Engineer: The target is a DH domain-containing protein from Alteromonadales: MSEKIQWQPISMLPLLVQMVEEVHSSTQQQTLNLEKAKGNPFLFSACELIRTERAYQEQLGSLSLFQQQCERWLAEDIQPENEVMVMDTLERLLEMDIMTKTVLTQLKSFVGT

The starting minibinder is: MSEGEIEERKAKKQKELREESLKLLKEWAELMAKMGEDPGKAKKRIAEIERKLAENRAEILSL

This is the structural model for those sequences.
């Protein structure tokens, strides 16, 4: 089997937007949860921290693929409404990349305490 | 004036706004990644970029 990435047609944009919004919401909540937990370093077991770190490392890979998908759609001649939606999604993906790296940094502070 | 000429002009403007917006997004991401180091200057430029991106979105939708 080829290891070629299967890029999606623009008709899949609404599904990608929905998936990105869900991941953005969960990442934002995780940032808030970790900020609240800052004064209580024993709230999380080592196992929980490792699982969470692994999940967010995997999320960085998924965000990269979503960014590439958006860039490929922008290289096509797509309708203005779809282009605006793709650009908005790309902005959100870039924000989420930063938020995900922040979560990973926050998790390391719990391990180092 | 033909519909073909109107559509070609809109497509050209759309491409120009897209290219500008992609450049602004790249700068925005770099500034956001570095905000913890020098937030004062970065915050001003980030606000300028966000304003321009909003203007570009509105202009694209008005085509």
């Amino acid at each position: 089997m080829s290891e070629k990435i299967q890029w999606q047609p623009i008709s899949m944009l609404p599904l990608l937007v929905q998936m990105v919004e869900e991941v953005h919401s969960s990442t934002q909540q995780q940032t808030l949860n970790l900020e609240k937990a800052k004064g209580n370093p024993f709230l999380f077991s080592a196992c929980e921290l490792i699982r969470t770190e692994r999940a967010y490392q995997e999320q960085l890979g998924s965000l990269s693929l979503f960014q590439q998908q958006c860039e490929r759609w922008l290289a096509e001649d797509i309708q203005p409404e779809n282009e605006v939606m793709v650009m908005d999604t790309l902005e959100r993906l870039l924000e989420m990349d930063i938020m995900t790296k922040t979560v990973l940094t926050q998790l390391k502070s719990f391990v180092g305490t | 004036m033909s519909e073909g000429e109107i559509e070609e002009r809109k497509a050209k403007k759309q491409k120009e706004l897209r290219e500008e917006s992609l450049k602004l997004l790249k700068e925005w991401a770099e500034l956001m990644a570095k905000m913890g180091e020098d937030p004062g200057k970065a915050k001003k430029r980030i606000a300028e970029i966000e304003r321009k991106l909003a203007e570009n979105r509105a202009e694209i939708l008005s085509l």

Analyst: All structures and binding effects discussed here are computed predictions, not laboratory measurements.

Engineer: The first round is Q14->K. In the binder's first helix, Q14 hydrogen-bonds to the target's I78 backbone and to E83, and rests against P80 and E83. What happens?

Analyst: Predicted affinity decreases, and the binder has no reliable placement. Lysine could in principle pair with E83, but it may be unable to reproduce the hydrogen bonds of glutamine's amide.

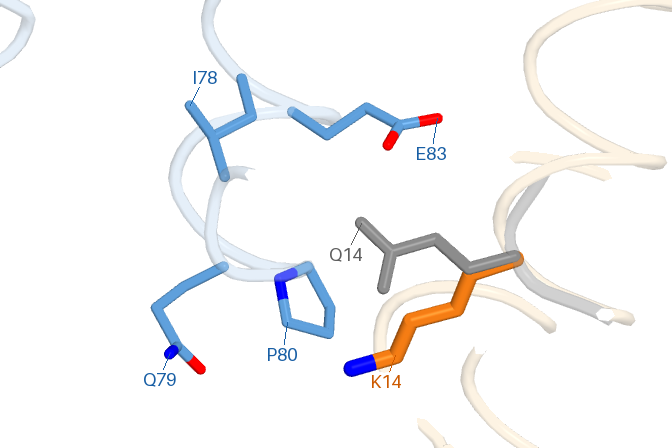
Q14->K is overlaid on the earlier pose near target I78, Q79, P80 and E83, with the old side chain gray, the new one orange and target residues blue. Throughout, dashed lines are the polar contacts of just the one model drawn; a bond that most other predictions lack is treated as absent in the text.

Engineer: What about R57->Y, in the second helix, where the arginine lies against the target's V84?

Analyst: The modelled interface deteriorates, leaving the tyrosine's contacts uncertain. This target helix is rich in acidic residues, so giving up a flexible, positive side chain is a plausible cost.

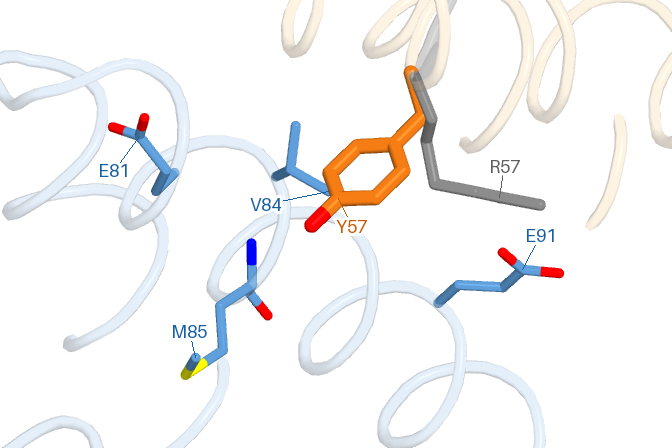
R57->Y is overlaid on the earlier pose beside target E81, V84, M85 and E91.

Engineer: Next is Q14->Y/R18->L. Q14 bonds to target I78 and E83. R18 touches target L74 and E83, hydrogen-bonding to the former's backbone and forming a salt bridge with the latter.

Analyst: The modelled interaction gets weaker, with no dependable bound arrangement. Leucine cannot make arginine's polar contacts, and tyrosine is much bulkier than glutamine, but either substitution could be responsible.

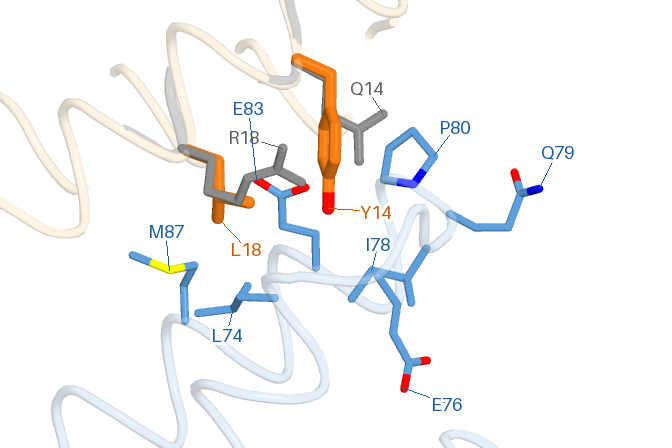
Q14->Y/R18->L appears on the earlier pose near target L74, I78, P80 and E83.

Engineer: How does Q14->D fare, replacing the amide that bonds to target I78 and E83?

Analyst: Predicted affinity is lower, and the binder's position is unresolved. Aspartate is shorter, has no side-chain hydrogen to donate, and would probably be repelled by E83.

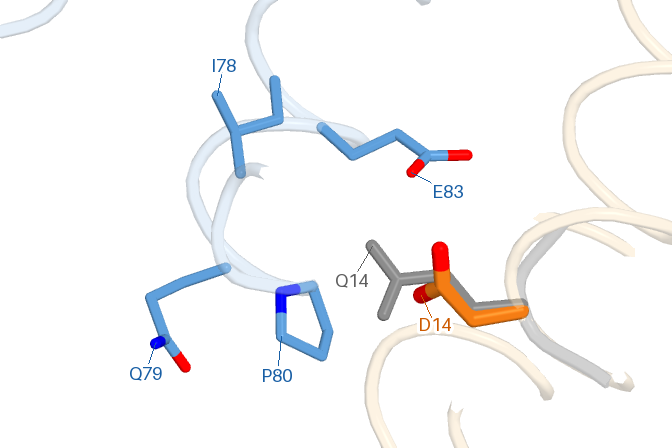
Q14->D is set on the earlier pose beside target I78, Q79, P80 and E83.

Engineer: And Q14->V/R57->K? That changes the same hydrogen-bonding glutamine along with the arginine on target V84.

Analyst: The modelled interface deteriorates, and no contacts can be assigned with confidence. Lysine keeps the positive charge, whereas valine's side chain cannot hydrogen-bond. That makes position 14 the likelier cause, although this round doesn't separate them.

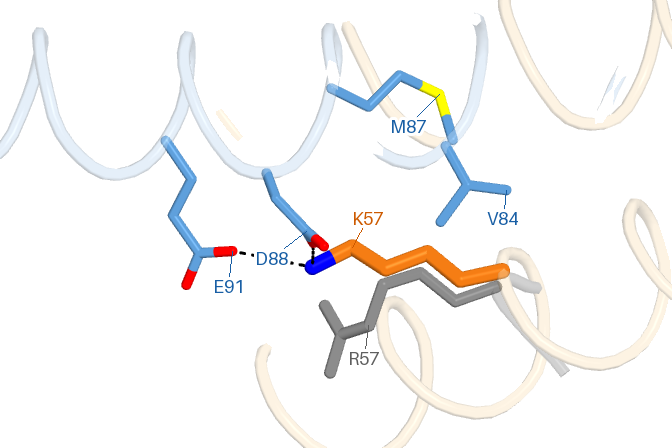
R57->K is shown with target V84, M87, D88 and E91.

Engineer: L61, near the end of the binder's second helix, touches target E81 and V84. What does L61->W do?

Analyst: Predicted affinity decreases. The complex is too uncertain to show where the tryptophan goes, but its large, rigid rings may not fit where leucine does.

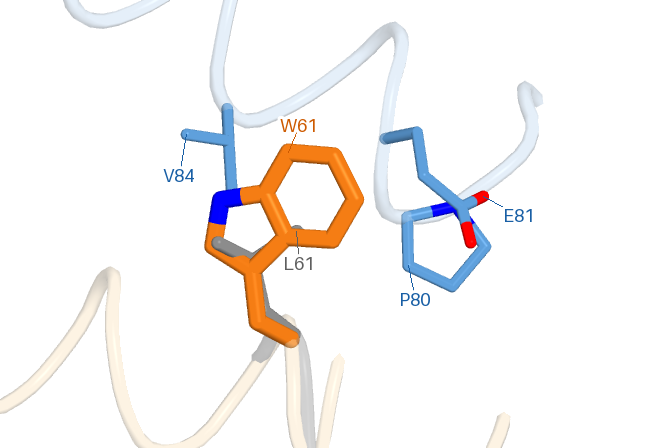
L61->W is overlaid on the earlier pose near target P80, E81 and V84.

Engineer: And L61->Y, at that same contact with target E81 and V84?

Analyst: The modelled interaction again gets weaker, without a trustworthy placement. Both aromatic replacements lose to leucine, suggesting that this spot suits a smaller aliphatic side chain.

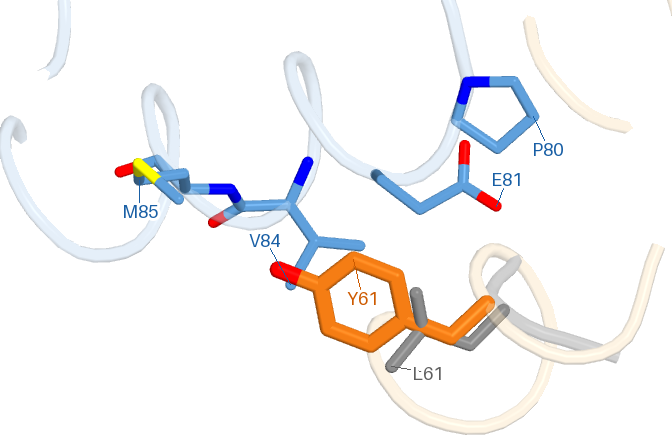
L61->Y appears on the earlier pose with target P80, E81, V84 and M85.

Engineer: Now R18->Y/W28->K. R18 holds target L74 and E83, while W28, farther along the first helix, lies across target E91, L94 and E95.

Analyst: Predicted affinity is lower, and no clear binding mode emerges. The pair removes both a salt bridge and a broad aromatic surface, so this round alone can't say which matters.

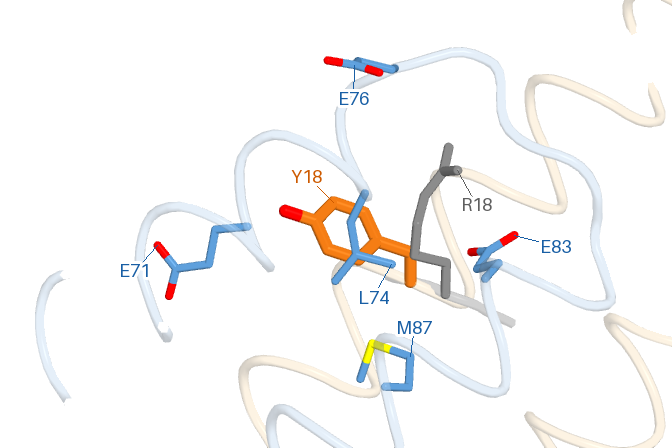
R18->Y is shown among target E71, L74, E76, E83 and M87.

Engineer: What does R18->Y do alone, replacing the arginine that bonds to the target's L74 backbone and E83?

Analyst: The modelled interface deteriorates, so this substitution is harmful even with W28 in place. The binder's position is again uncertain. Neutral tyrosine probably cannot stand in for a group that serves both a carboxylate and a backbone carbonyl.

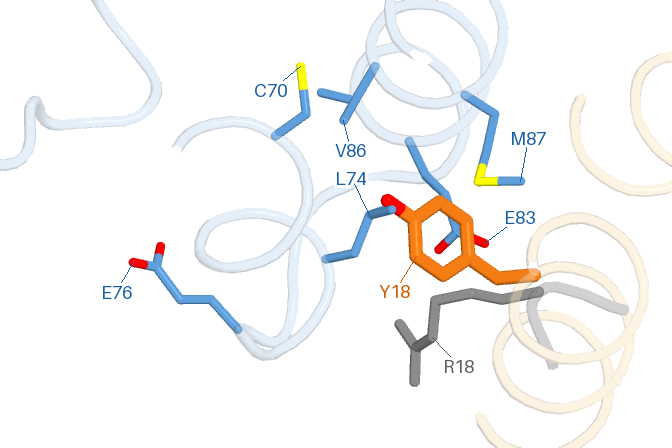
R18->Y is set on the earlier pose near target L74, E76, E83 and M87.

Engineer: Next comes L25->N. This first-helix leucine sits against target E91 and L94.

Analyst: Predicted affinity decreases, so the starting design is still the running best. No reliable complex emerges. A short, polar amide is probably a poor partner for L94 and the hydrocarbon stretch of E91.

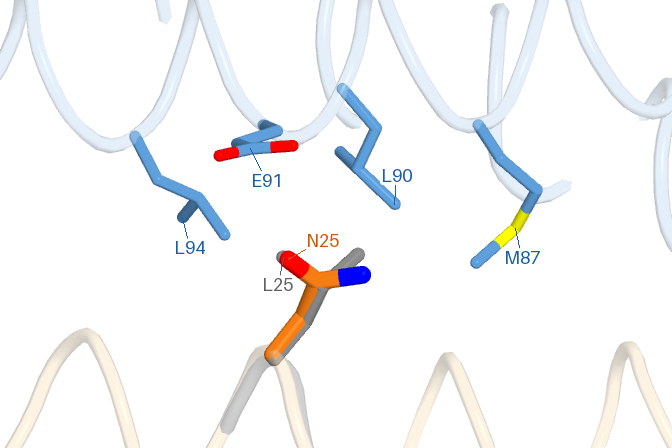
L25->N is overlaid on the earlier pose beside target M87, L90, E91 and L94.

Engineer: What about K26->Y/R57->K? K26, in the first helix, has no consistent contact with the target, and R57 touches target V84.

Analyst: The modelled interface improves greatly, and this becomes the running best. Y26 hydrogen-bonds to target E71 and leans on L94. K57 keeps the V84 contact and forms salt bridges with target D88 and E91. Binder L25 also reaches target L90, and binder A33 meets target I98.

Tyrosine seems suited to a patch with a hydrophobic residue near an acid, and lysine may place its charge well between two carboxylates. Neither is tested alone, so the credit stays with the pair.

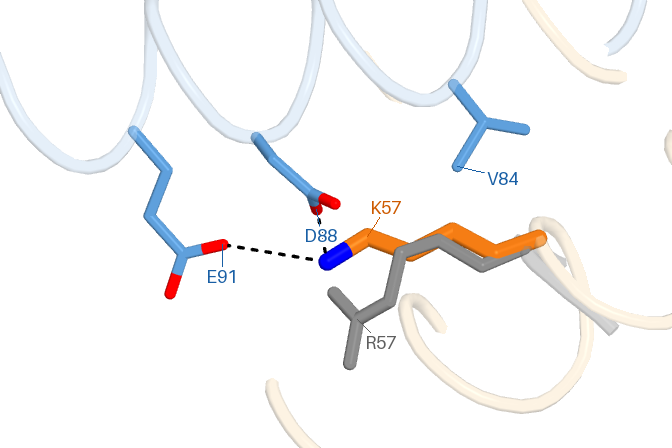
R57->K is shown beside target V84, D88 and E91.

Engineer: From that design, the next round is L25->E/I60->N. L25 now touches target L90, E91 and L94, and I60, in the second helix, covers target P80 and V84.

Analyst: Predicted affinity is far lower, and the binder has no convincing position. Both substitutions put polar groups at largely hydrophobic contacts, and glutamate may also repel E91. Their separate costs are unknown.

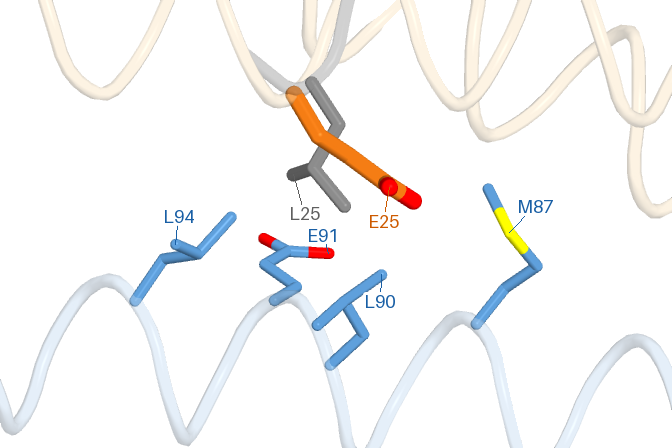
L25->E appears on the earlier pose with target M87, L90, E91 and L94.

Engineer: How about Q14->L? The glutamine still bonds to target I78 and E83 and rests on P80.

Analyst: The modelled interaction gets much weaker. Leucine only grazes P80 and E83, and the hydrogen bonds are gone. Since it is close to glutamine in size, the loss points to the amide's chemistry as what this position needs.

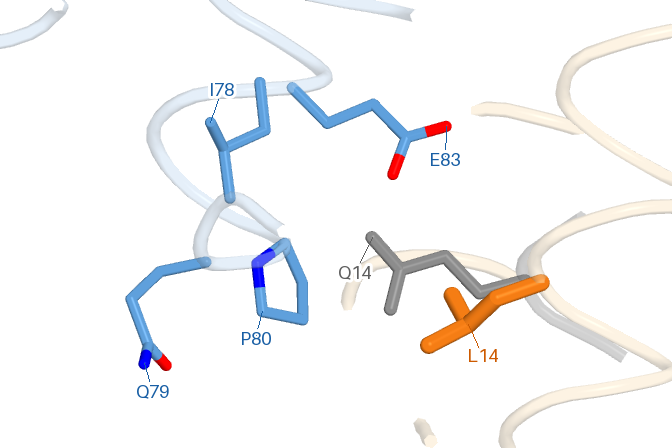
Q14->L is shown near target I78, Q79, P80 and E83.

Engineer: Then Q14->K/Y26->K, changing that glutamine together with the tyrosine that contacts target E71 and L94?

Analyst: Predicted affinity decreases sharply, with no dependable geometry for the complex. Lysine at 14 is already unfavorable alone in the starting design. Losing the tyrosine's ring and hydroxyl may add to that, by an amount this round cannot show.

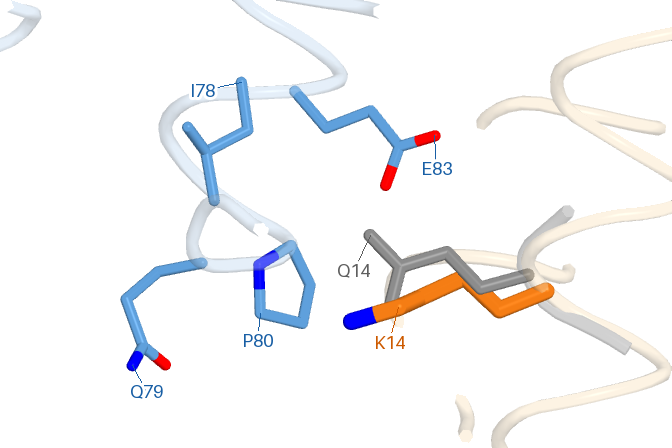
Q14->K is drawn with target I78, Q79, P80 and E83.

Engineer: In the running best, binder L22 touches target L74 and M87. What follows from L22->P?

Analyst: The modelled interface deteriorates severely, and the binder cannot be placed reliably. Proline lacks the backbone hydrogen that a helix needs, so it probably distorts the first helix as well as removing leucine's contacts.

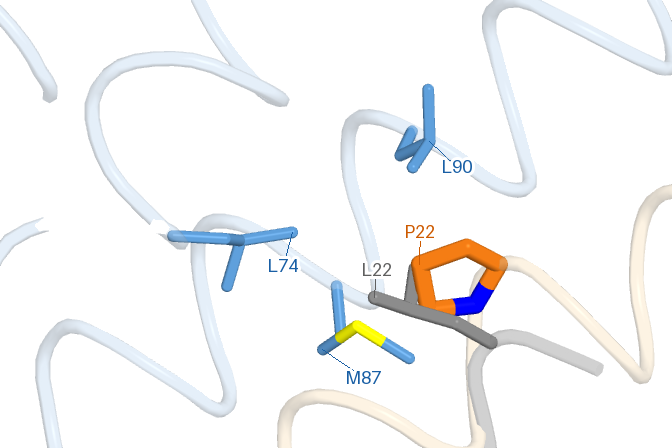
L22->P is set on the earlier pose near target L74, M87 and L90.

Engineer: Next is K13->R/K52->R, one substitution in each helix. Neither lysine is in regular contact with the target.

Analyst: Predicted affinity is essentially unchanged, and the pair is not carried forward. The arginines make no lasting contact either, which fits with charge-preserving swaps outside the interface.

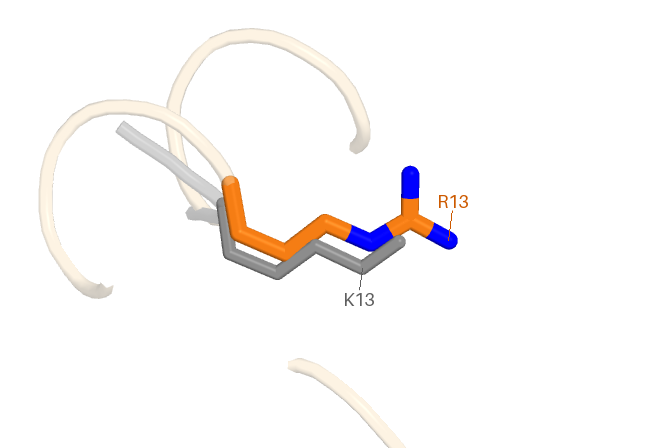
K13->R is shown with no target residue close enough to draw.

Engineer: And L25->I, where the leucine lies against target L90, E91 and L94?

Analyst: Predicted affinity increases, making this the running best. I25 keeps L90 and E91 but trades L94 for target M87. Binder Y26 gains a contact with L90, while binder L22 loses its contact with M87. Isoleucine stays hydrophobic, unlike asparagine or glutamate, and its branch closer to the backbone may fit this patch more snugly than leucine's.

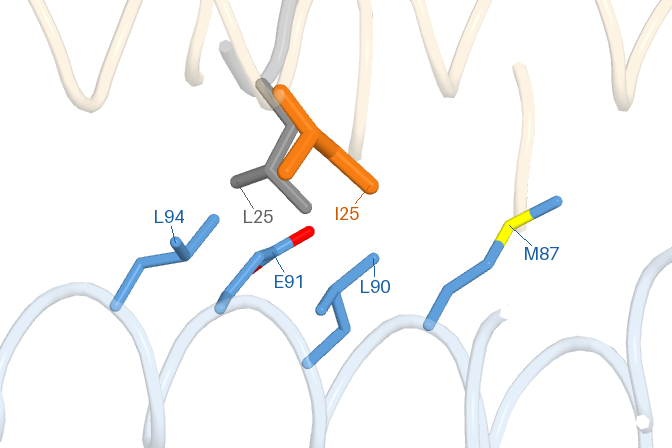
L25->I is shown among target M87, L90, E91 and L94.

Engineer: What does W28->K do alone? At this stage the tryptophan touches only target E91.

Analyst: The modelled interaction gets stronger, and K28 joins the running best. It forms a salt bridge with E91, and binder M32 gains a contact with target E95. A positive charge apparently suits this acidic spot better than an aromatic ring. That suggests R18->Y drives the loss in the earlier R18->Y/W28->K round, though the surrounding sequence differs.

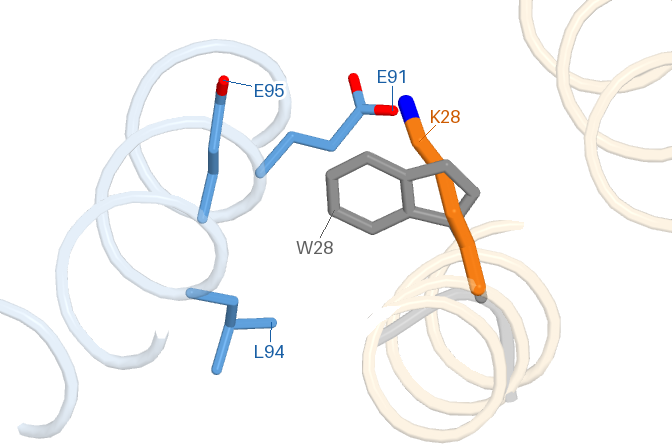
W28->K is drawn beside target E91, L94 and E95.

Engineer: What about Q14->W, replacing the glutamine that rests on target P80 and bonds to E83 and the I78 backbone?

Analyst: Predicted affinity is lower, so glutamine stays. Tryptophan touches E83 and hydrogen-bonds to it, but loses I78 and P80. Binder R18 gains a hydrogen bond to the backbone of target E76, which apparently doesn't compensate. The ring has a single donor hydrogen, whereas glutamine's amide can serve both partners, which may explain the difference.

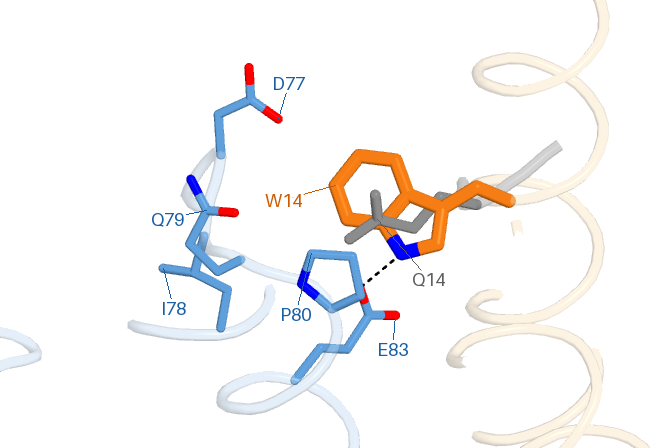
Q14->W is shown with target D77, I78, Q79, P80 and E83.

Engineer: Which design ranks best overall?

Analyst: The one carrying L25->I/K26->Y/W28->K/R57->K. Its predicted affinity is far higher than the starting design's, and its interface is modelled with confidence. Its sequence is: MSEGEIEERKAKKQKELREESLKLIYEKAELMAKMGEDPGKAKKRIAEIERKLAENKAEILSL

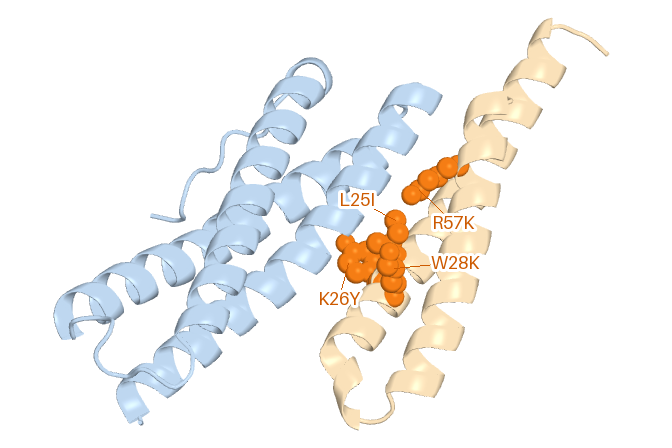
The whole final complex shows the target in pale blue and the binder in pale orange, with side chains that differ from the start as orange spheres.

Engineer: So what does this target want from a binder?

Analyst: The predictions favor hydrophobic packing bordered by specific polar contacts. At one end, they favor glutamine at binder position 14, linking the target's I78 backbone and E83, and arginine at 18, pairing with E83. Every variant that replaces either ranks lower.

In the middle, they favor isoleucine at 25 against target M87 and L90, and lysine at 28 for target E91. They also favor, as a pair, tyrosine at 26 for target E71, L90 and L94 and lysine at 57 for target D88 and E91. Aliphatic residues complete the modelled interface, with binder L22 on target L74, and binder I60 and L61 around target V84.

The predictions argue against proline at 22, polar residues at 25, tyrosine at 57 and large aromatics at 61. Asparagine at 60 is suspect too, though it is never tested alone. And although the target is acidic, positive charge is not favored everywhere: lysine ranks well where it reaches a carboxylate at 28, but poorly where it displaces the hydrogen-bonding glutamine at 14.